A methionine lay at the heart of this site, on a helix beside a patch of alanines, with an aspartate and an arginine nearby and a β-strand running alongside. The target was a DUF5615 domain-containing protein from Bryobacterales, and the binder was a nanobody. No experiment stood behind the structures or binding outcomes described here; all were predictions.

Target sequence: MLTLLDENLPHSLRRLLKGHDVRTAAYQGWAGLTNGALLKAAEDAGFEVIVTADRGIRYQQNRRNSRVALIVLSDNDESVITSNADAILAAMRMAQPGAIVWVDLTE

Starting nanobody: QVQLVESGGGLVQTGGSLRLSCAASGRTSDIKIMGWFRQAPGKEREFVSSILLRHRVKFYANSVKGRFTISRDNAKNTVYLQMNSLKAEDTAVYYCAAISEFGAMDSPNDGDLYWGQGTQVTVSS

Modelled complex:
């Protein structure tokens, strides 16, 4: 899947999320976009999934017409995120168009 | 060659609770993820919750986060879905699902997806 990493996520996820086309917001030139603008830019560019640890995206979204799936990580610590790349891959496998999937990394 | 058996469905009032169980049998050694999907009349099957068995990482759809809890029996390939604060919109057939691989060994797309027969959950006022 064409996958966008929010700018606060470790860039090493690009290699760890094998089998997917993973790009960072910075590489797309979208650093600093607000959550709503980021979602629209990703949707217009054909992204299927956004991975984020930022609860603001889910807070600001009215999900009625968006087809981009959101994967929301419960922890923003780099070592926790990279140690759980398999969990992110699992969430991507289960994500349906427009779904929001919460990943509970506390365990 | 994986069989999934659900139980625990039924009729419950709004605000009530139910606990679903799903037991896996057969070739269970390769199951990596177990979880739940649901399908309401006239709607597509939608993701509810799942658990990554080895790491115990839990996943929730936004519509159930904070109300539903997935757990597993450490000694068995059995998962539970504790459903609290049930609403009319939770009415659906609930299906247990299992994914045998992430595709890490051969291909990203090789994991088999298995389904149970489904159990009806009906939430009435």
């Amino acid at each position: 899947m064409l996958t966008l990493l929010d700018e606060n996520l470790p860039h090493s996820l690009r290699r760890l999320l094998k089998g997917h086309d993973v790009r960072t917001a910075a590489y797309q030139g979208w650093a600093g976009l607000t959550n709503g603008a980021l979602l629209k830019a990703a949707e217009d560019a054909g992204f299927e999934v956004i991975v984020t640890a930022d609860r603001g995206i889910r807070y600001q979204q009215n999900r009625r017409n968006s087809r981009v799936a959101l994967i929301v990580l419960s922890d923003n610590d780099e070592s926790v995120i990279t140690s759980n790349a398999d969990a992110i891959l699992a969430a991507m496998r289960m994500a349906q168009p427009g779904a929001i999937v919460w990943v509970d990394l506390t365990e | 060659q994986v069989q999934l058996v659900e139980s625990g469905g039924g009729l419950v009032q709004t605000g009530g609770s139910l606990r679903l169980s799903c037991a896996a049998s057969g070739r269970t050694s390769d199951i990596k993820i177990m979880g739940w999907f649901r399908q309401a009349p006239g709607k597509e099957r939608e993701f509810v919750s799942s658990i990554l068995l080895r790491h115990r990482v839990k996943f929730y759809a936004n519509s159930v986060k904070g109300r539903f809890t997935i757990s597993r029996d450490n000694a068995k390939n059995t998962v539970y879905l504790q459903m609290n604060s049930l609403k009319a919109e939770d009415t659906a057939v609930y299906y247990c699902a299992a994914i045998s691989e992430f595709g890490a060994m051969d291909s990203p797309n090789d994991g088999d997806l298995y389904w149970g027969q489904g159990t009806q959950v009906t939430v009435s006022s």

Residues were numbered sequentially along each chain, not by an antibody scheme. In the starting model, binder Lys58, Tyr60 and Asn62 paired backbone to backbone with target Asp104, Trp102 and Ile100, while the CDR loops met the helix.

The first candidate, E101T, replaced a CDR3 glutamate that grazed target Arg93. The predicted interaction was preserved, and the starting design was kept. Threonine found no lasting contact, suggesting that the acidic side chain had contributed little.

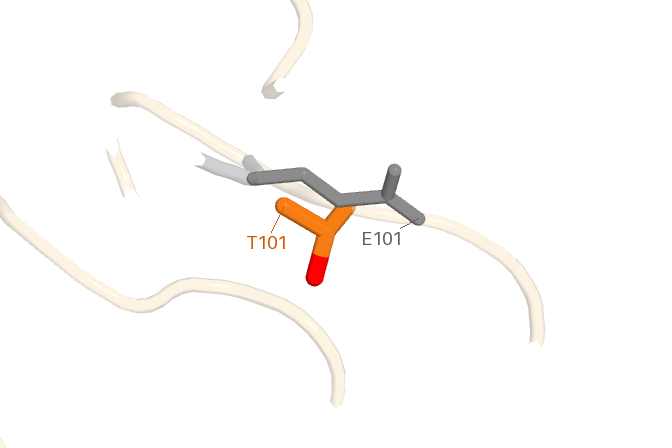
E101T is shown with the old side chain gray and the new one orange; target residues, otherwise blue, were too distant to draw. Each close-up shows one of several predicted models, with close polar atoms joined by dashes; some don't hold up in repeat predictions, and the text doesn't count them.

F59M changed a CDR2 phenylalanine lying across target Ala87, Ala91, Met94, Val101 and Val103. The modelled interface was plausibly more stable, and this became the best design so far. Methionine contacted target Ala87, Ala90, Ala91 and Val103, while binder Phe37 reached target Met94 and binder Leu52 reached target Asp86. A flexible hydrophobic chain may have settled more easily between helix and strand.

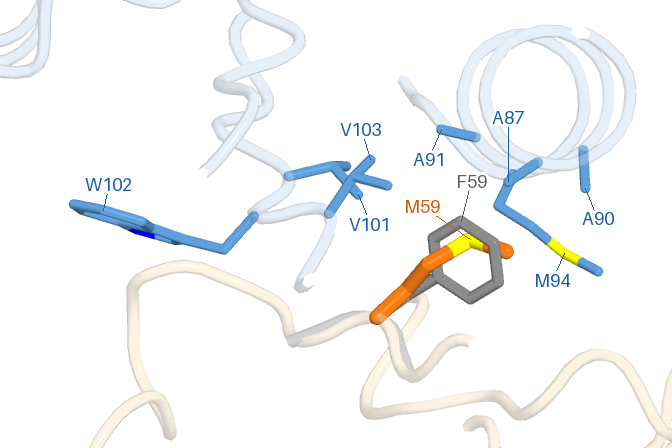
F59M is shown with target Ala87, Ala90, Ala91, Met94, Val101 and Val103.

V57W enlarged a CDR2 valine resting on target Ala87. With it in place, the binder was predicted to underperform the best design so far, and valine stayed. Tryptophan kept that contact and hydrogen-bonded to target Asn84, but binder His55 lost its hydrogen bond to target Asp86. The bulky ring perhaps disturbed the loop.

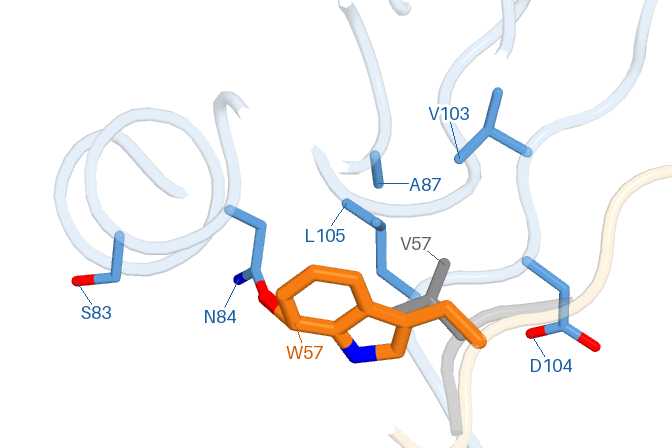
V57W is shown with target Ser83, Asn84, Ala87 and Val103.

L52Y replaced the CDR2 leucine packed against target Asp86 and Ala87. Binding was expected to decrease sharply, and the candidate was dropped. Tyrosine held both contacts and added a hydrogen bond to that aspartate, but binder His55 lost its own, and binder Met59 left target Ala90. The ring was probably too large to sit so near the helix.

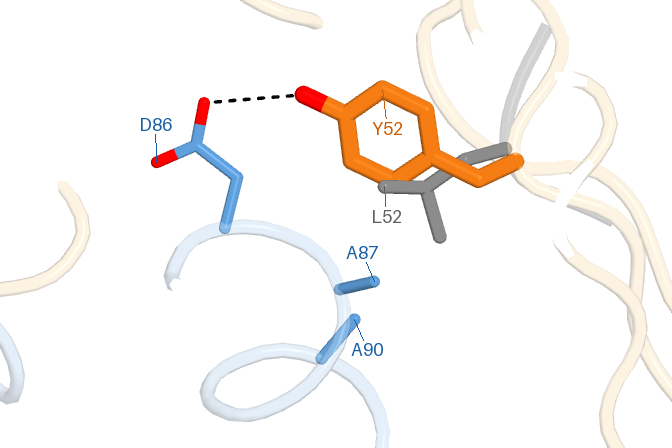
L52Y is shown with target Asp86, Ala87 and Ala90.

F102L changed a CDR3 phenylalanine that had begun on target Ala90 but by now had no consistent contact. The binder bearing it was predicted to engage the target more tightly, and it was carried forward with F59M. Leucine packed against target Asp86 and Ala90, and binder Ala104 reached target Gly19 and His20, although binder His55 lost its hydrogen bond. The smaller side chain seemed to seat the loop better.

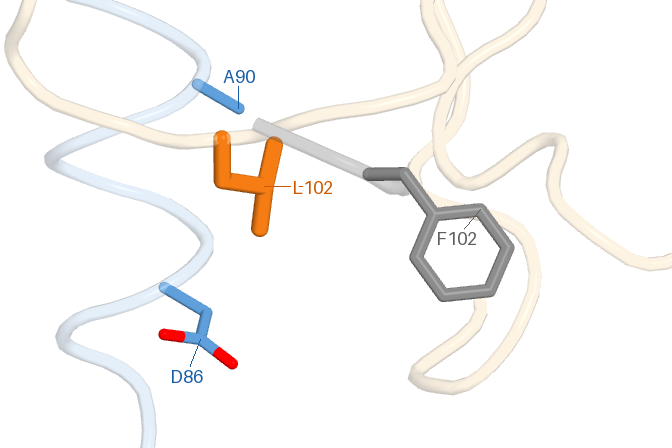
F102L is shown with target Asp86 and Ala90, the old binder superimposed on the new pose.

I33V shortened a CDR1 isoleucine touching target Ala90 and Met94. The computed interaction was preserved, and isoleucine was retained. Valine kept only the methionine contact, and binder Met59 left target Val101, but a smaller hydrophobic residue was apparently enough.

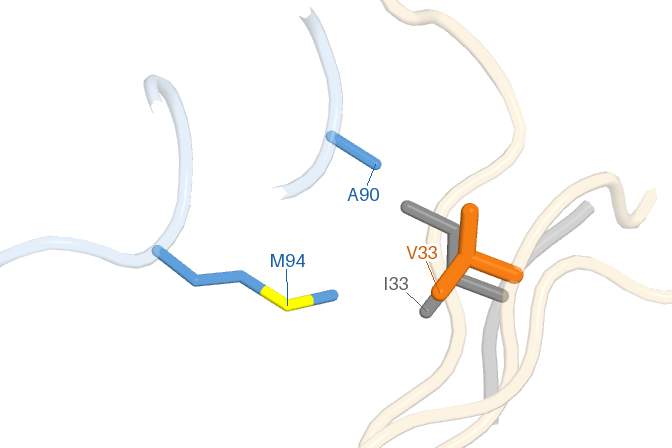
I33V is shown with target Ala90 and Met94.

H55R replaced a CDR2 histidine that now only brushed target Asp86. The modelled interface was plausibly as stable as before, so the replacement was not adopted. Arginine formed a salt bridge with that aspartate and hydrogen bonds to target Ser83 and Asn84. Losses elsewhere may have offset these, as binder Glu101 gave up a backbone hydrogen bond to target Arg93 and binder Leu102 left target Asp86.

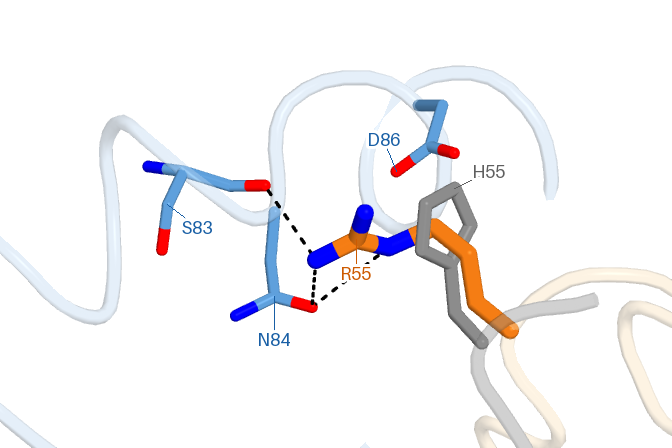
H55R is shown with target Ser83, Asn84 and Asp86.

I99Q put an amide where a CDR3 isoleucine lay against target Met94. In the prediction this binder fell far short of the best design so far and was discarded. Glutamine merely skimmed target Arg93, while binder Phe37 lost target Met94 and binder Ile33 lost target Ala90. A polar group likely loosened the whole hydrophobic cluster.

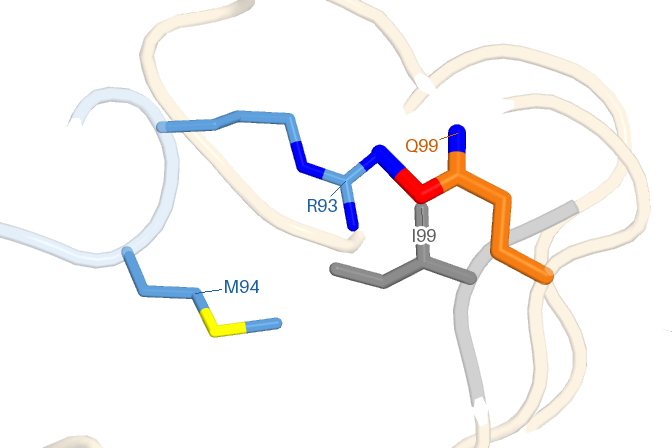
I99Q is shown with target Arg93 and Met94.

K58S shortened the CDR2 lysine whose backbone paired with target Asp104. Binding was expected to drop steeply, and lysine stayed. The backbone hydrogen bond survived with serine, so the contacts did not explain the loss.

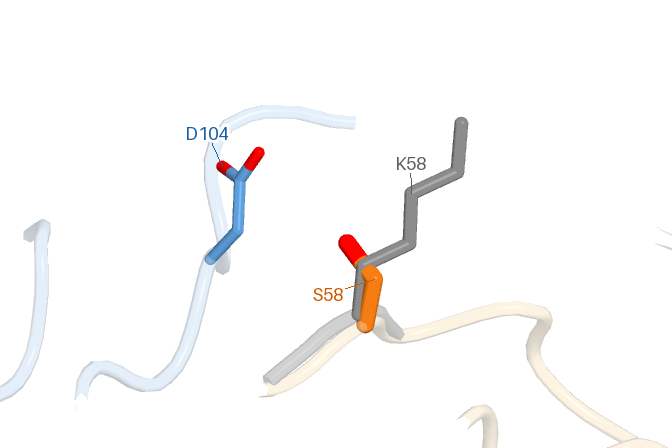
K58S is shown with target Asp104.

I33D put a carboxylate in place of the CDR1 isoleucine on target Ala90 and Met94. This binder was computed to engage the target far less tightly and was set aside. Aspartate hardly reached the helix, and binder Lys32 came near the like charge of target Arg93. Since valine had been tolerated, the likely problem was a charge on a nonpolar patch.

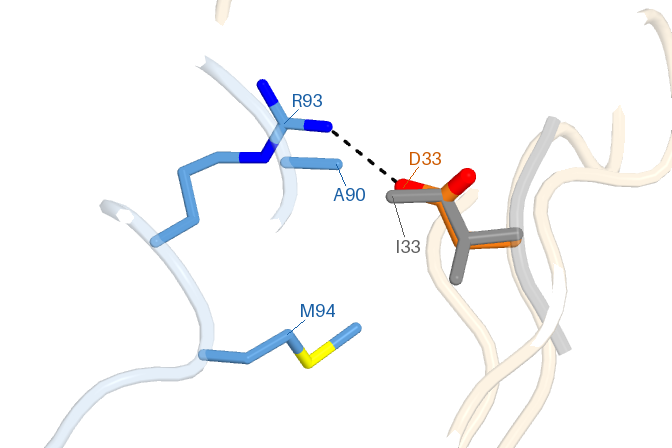
I33D is shown with target Ala90, Arg93 and Met94.

D110G removed a CDR3 aspartate in marginal contact with target Arg93. The predicted interaction was preserved, leaving the best design so far unchanged. Glycine was equally peripheral, so this charge seemed dispensable.

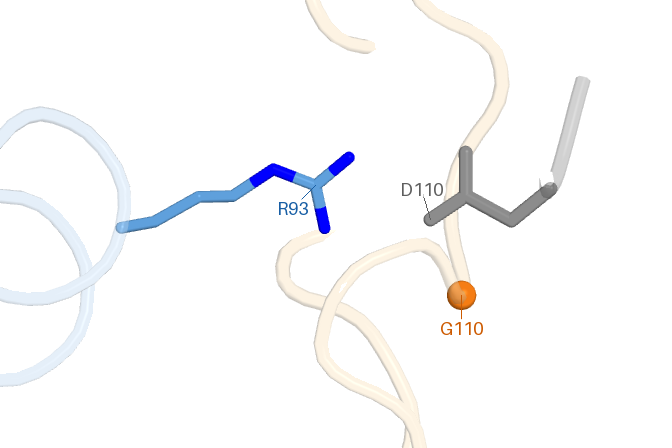
D110G is shown with target Arg93, the old binder superimposed on the new pose.

D112Y replaced another CDR3 aspartate, this one salt-bridged to target Arg93. The modelled interface was plausibly less stable, and aspartate was kept. Tyrosine made no persistent contact, and a new backbone hydrogen bond from binder Gly111 to the arginine apparently could not make up for the ion pair.

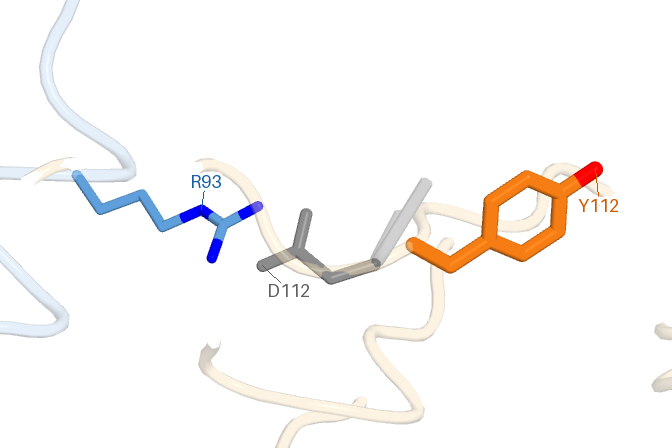
D112Y is shown with target Arg93.

S50P changed a CDR2 serine at the fringe of target Met94. With proline in place, the binder was predicted to underperform the best design so far and was not pursued. Proline packed against that methionine, while binder Met59 traded target Val101 for Ala87. The ring may have crowded its neighbours or strained the backbone.

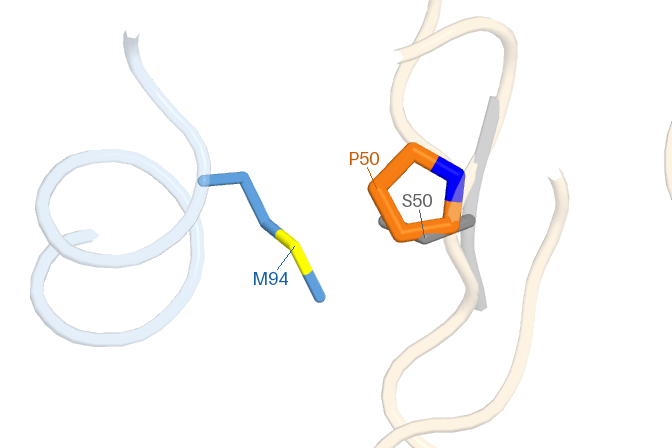
S50P is shown with target Met94.

G103T added a side chain to a CDR3 glycine that scarcely met target Arg93. Binding was expected to increase, and the replacement joined F59M and F102L in the best design so far. Threonine only grazed target Lys18, and binder Ala104 lost target Gly19 and His20. The contacts did not account for the gain, though replacing glycine might have stiffened the loop.

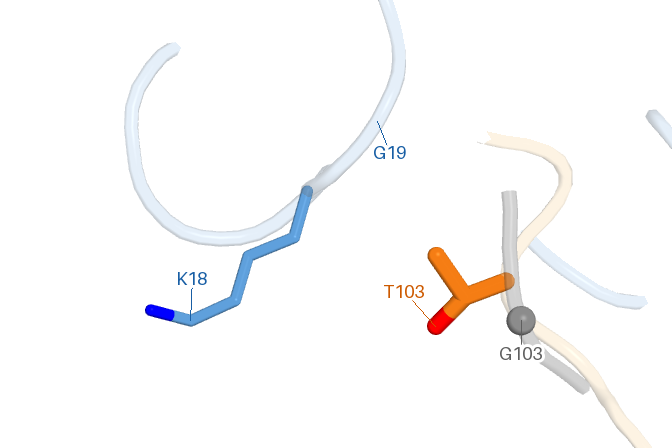
G103T is shown with target Lys18 and Gly19.

I99T put a smaller, hydroxyl-bearing residue in place of the CDR3 isoleucine on target Met94. The binder bearing it was predicted to engage far less tightly, so isoleucine remained. Threonine lost the methionine and only brushed target Arg93, as glutamine had, pointing to a need for hydrophobic bulk.

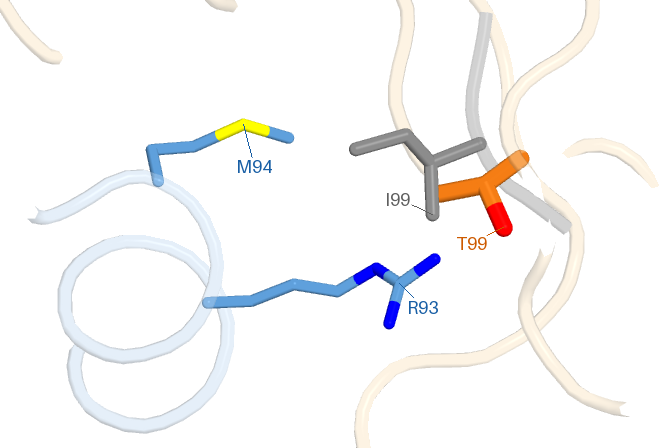
I99T is shown with target Arg93 and Met94.

L102M exchanged the CDR3 leucine resting on target Asp86 and Ala90. The computed interaction was weakened, and leucine was kept. Methionine held only the aspartate, and binder Asp112 lost its salt bridge to target Arg93. Leucine's compact, branched shape probably fitted better than either a longer chain or the original ring.

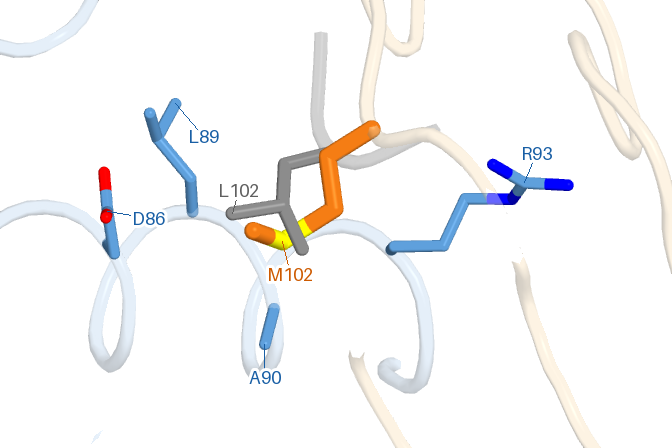
L102M is shown with target Asp86, Leu89, Ala90 and Arg93.

S50Y introduced an aromatic ring at the CDR2 serine bordering target Met94. The modelled interface was plausibly much less stable, and serine stayed. Tyrosine contacted that methionine, but binder Met59 again traded target Val101 for Ala87, and binder Leu102 lost target Ala90. As with proline, filling this space seemed to displace better packing.

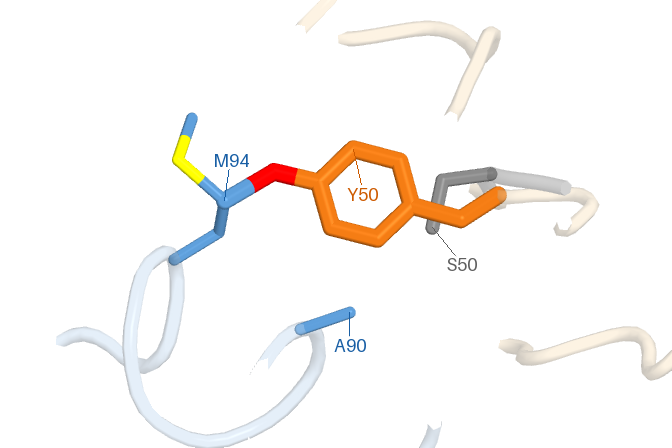
S50Y is shown with target Ala90 and Met94.

L52K put a positive charge where the CDR2 leucine met target Asp86 and Ala87. This binder was predicted to trail the best design so far by a wide margin and was dropped. Lysine made a salt bridge to target Asp86 and a hydrogen bond to target Asn84, but left target Ala87, while binder Ile33 and Met59 both lost target Ala90. As with tyrosine here, a longer side chain apparently gained polar contacts at the expense of packing.

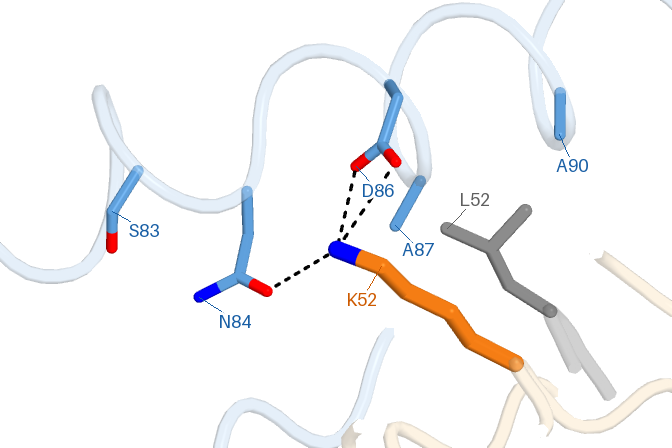
L52K is shown with target Asn84, Asp86, Ala87 and Ala90.

D112Y came up again, now alongside G103T, removing the CDR3 aspartate paired with target Arg93. Binding was expected to decrease greatly, and the replacement was rejected. Tyrosine again found no stable partner, and although binder Gly111 gained a backbone hydrogen bond to the arginine, binder Glu101 lost one. Binder Met59 and Leu102 also shed contacts, suggesting that the salt bridge helped hold the wider interface in position.

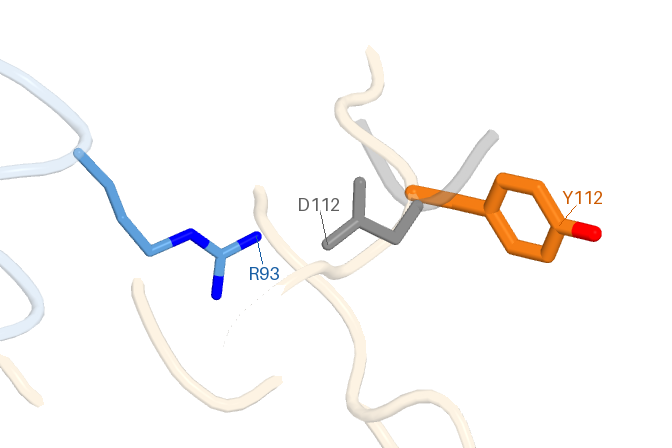
D112Y is shown beside target Arg93.

The best design overall carried F59M, F102L and G103T. It was predicted to bind far better than the starting nanobody, with a confidently modelled interface.

Final nanobody: QVQLVESGGGLVQTGGSLRLSCAASGRTSDIKIMGWFRQAPGKEREFVSSILLRHRVKMYANSVKGRFTISRDNAKNTVYLQMNSLKAEDTAVYYCAAISELTAMDSPNDGDLYWGQGTQVTVSS

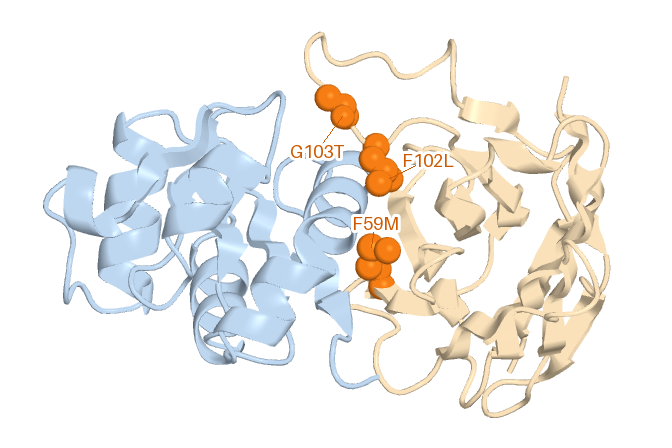
The final complex is shown with the target pale blue, the binder pale orange and the side chains changed by F59M, F102L and G103T as orange spheres.

The predictions favored a close hydrophobic fit over target Met94 and the neighbouring alanines. On the binder, that meant isoleucine at 99, isoleucine or valine at 33, leucine at 52 and 102, and a flexible methionine at 59, supported by framework Phe37 and Phe47. Around this core, they favored keeping the backbone pairing of binder residues 58, 60 and 62 with the target strand, and the salt bridge from binder Asp112 to target Arg93. Binder Lys58 and Thr103 were also preferred, for reasons the contacts left open. The changes to avoid in the binder were a charge at 33, polar residues at 99, added bulk at 50 or 57, and longer side chains at 52 that won hydrogen bonds or a salt bridge while disturbing the packing on the helix.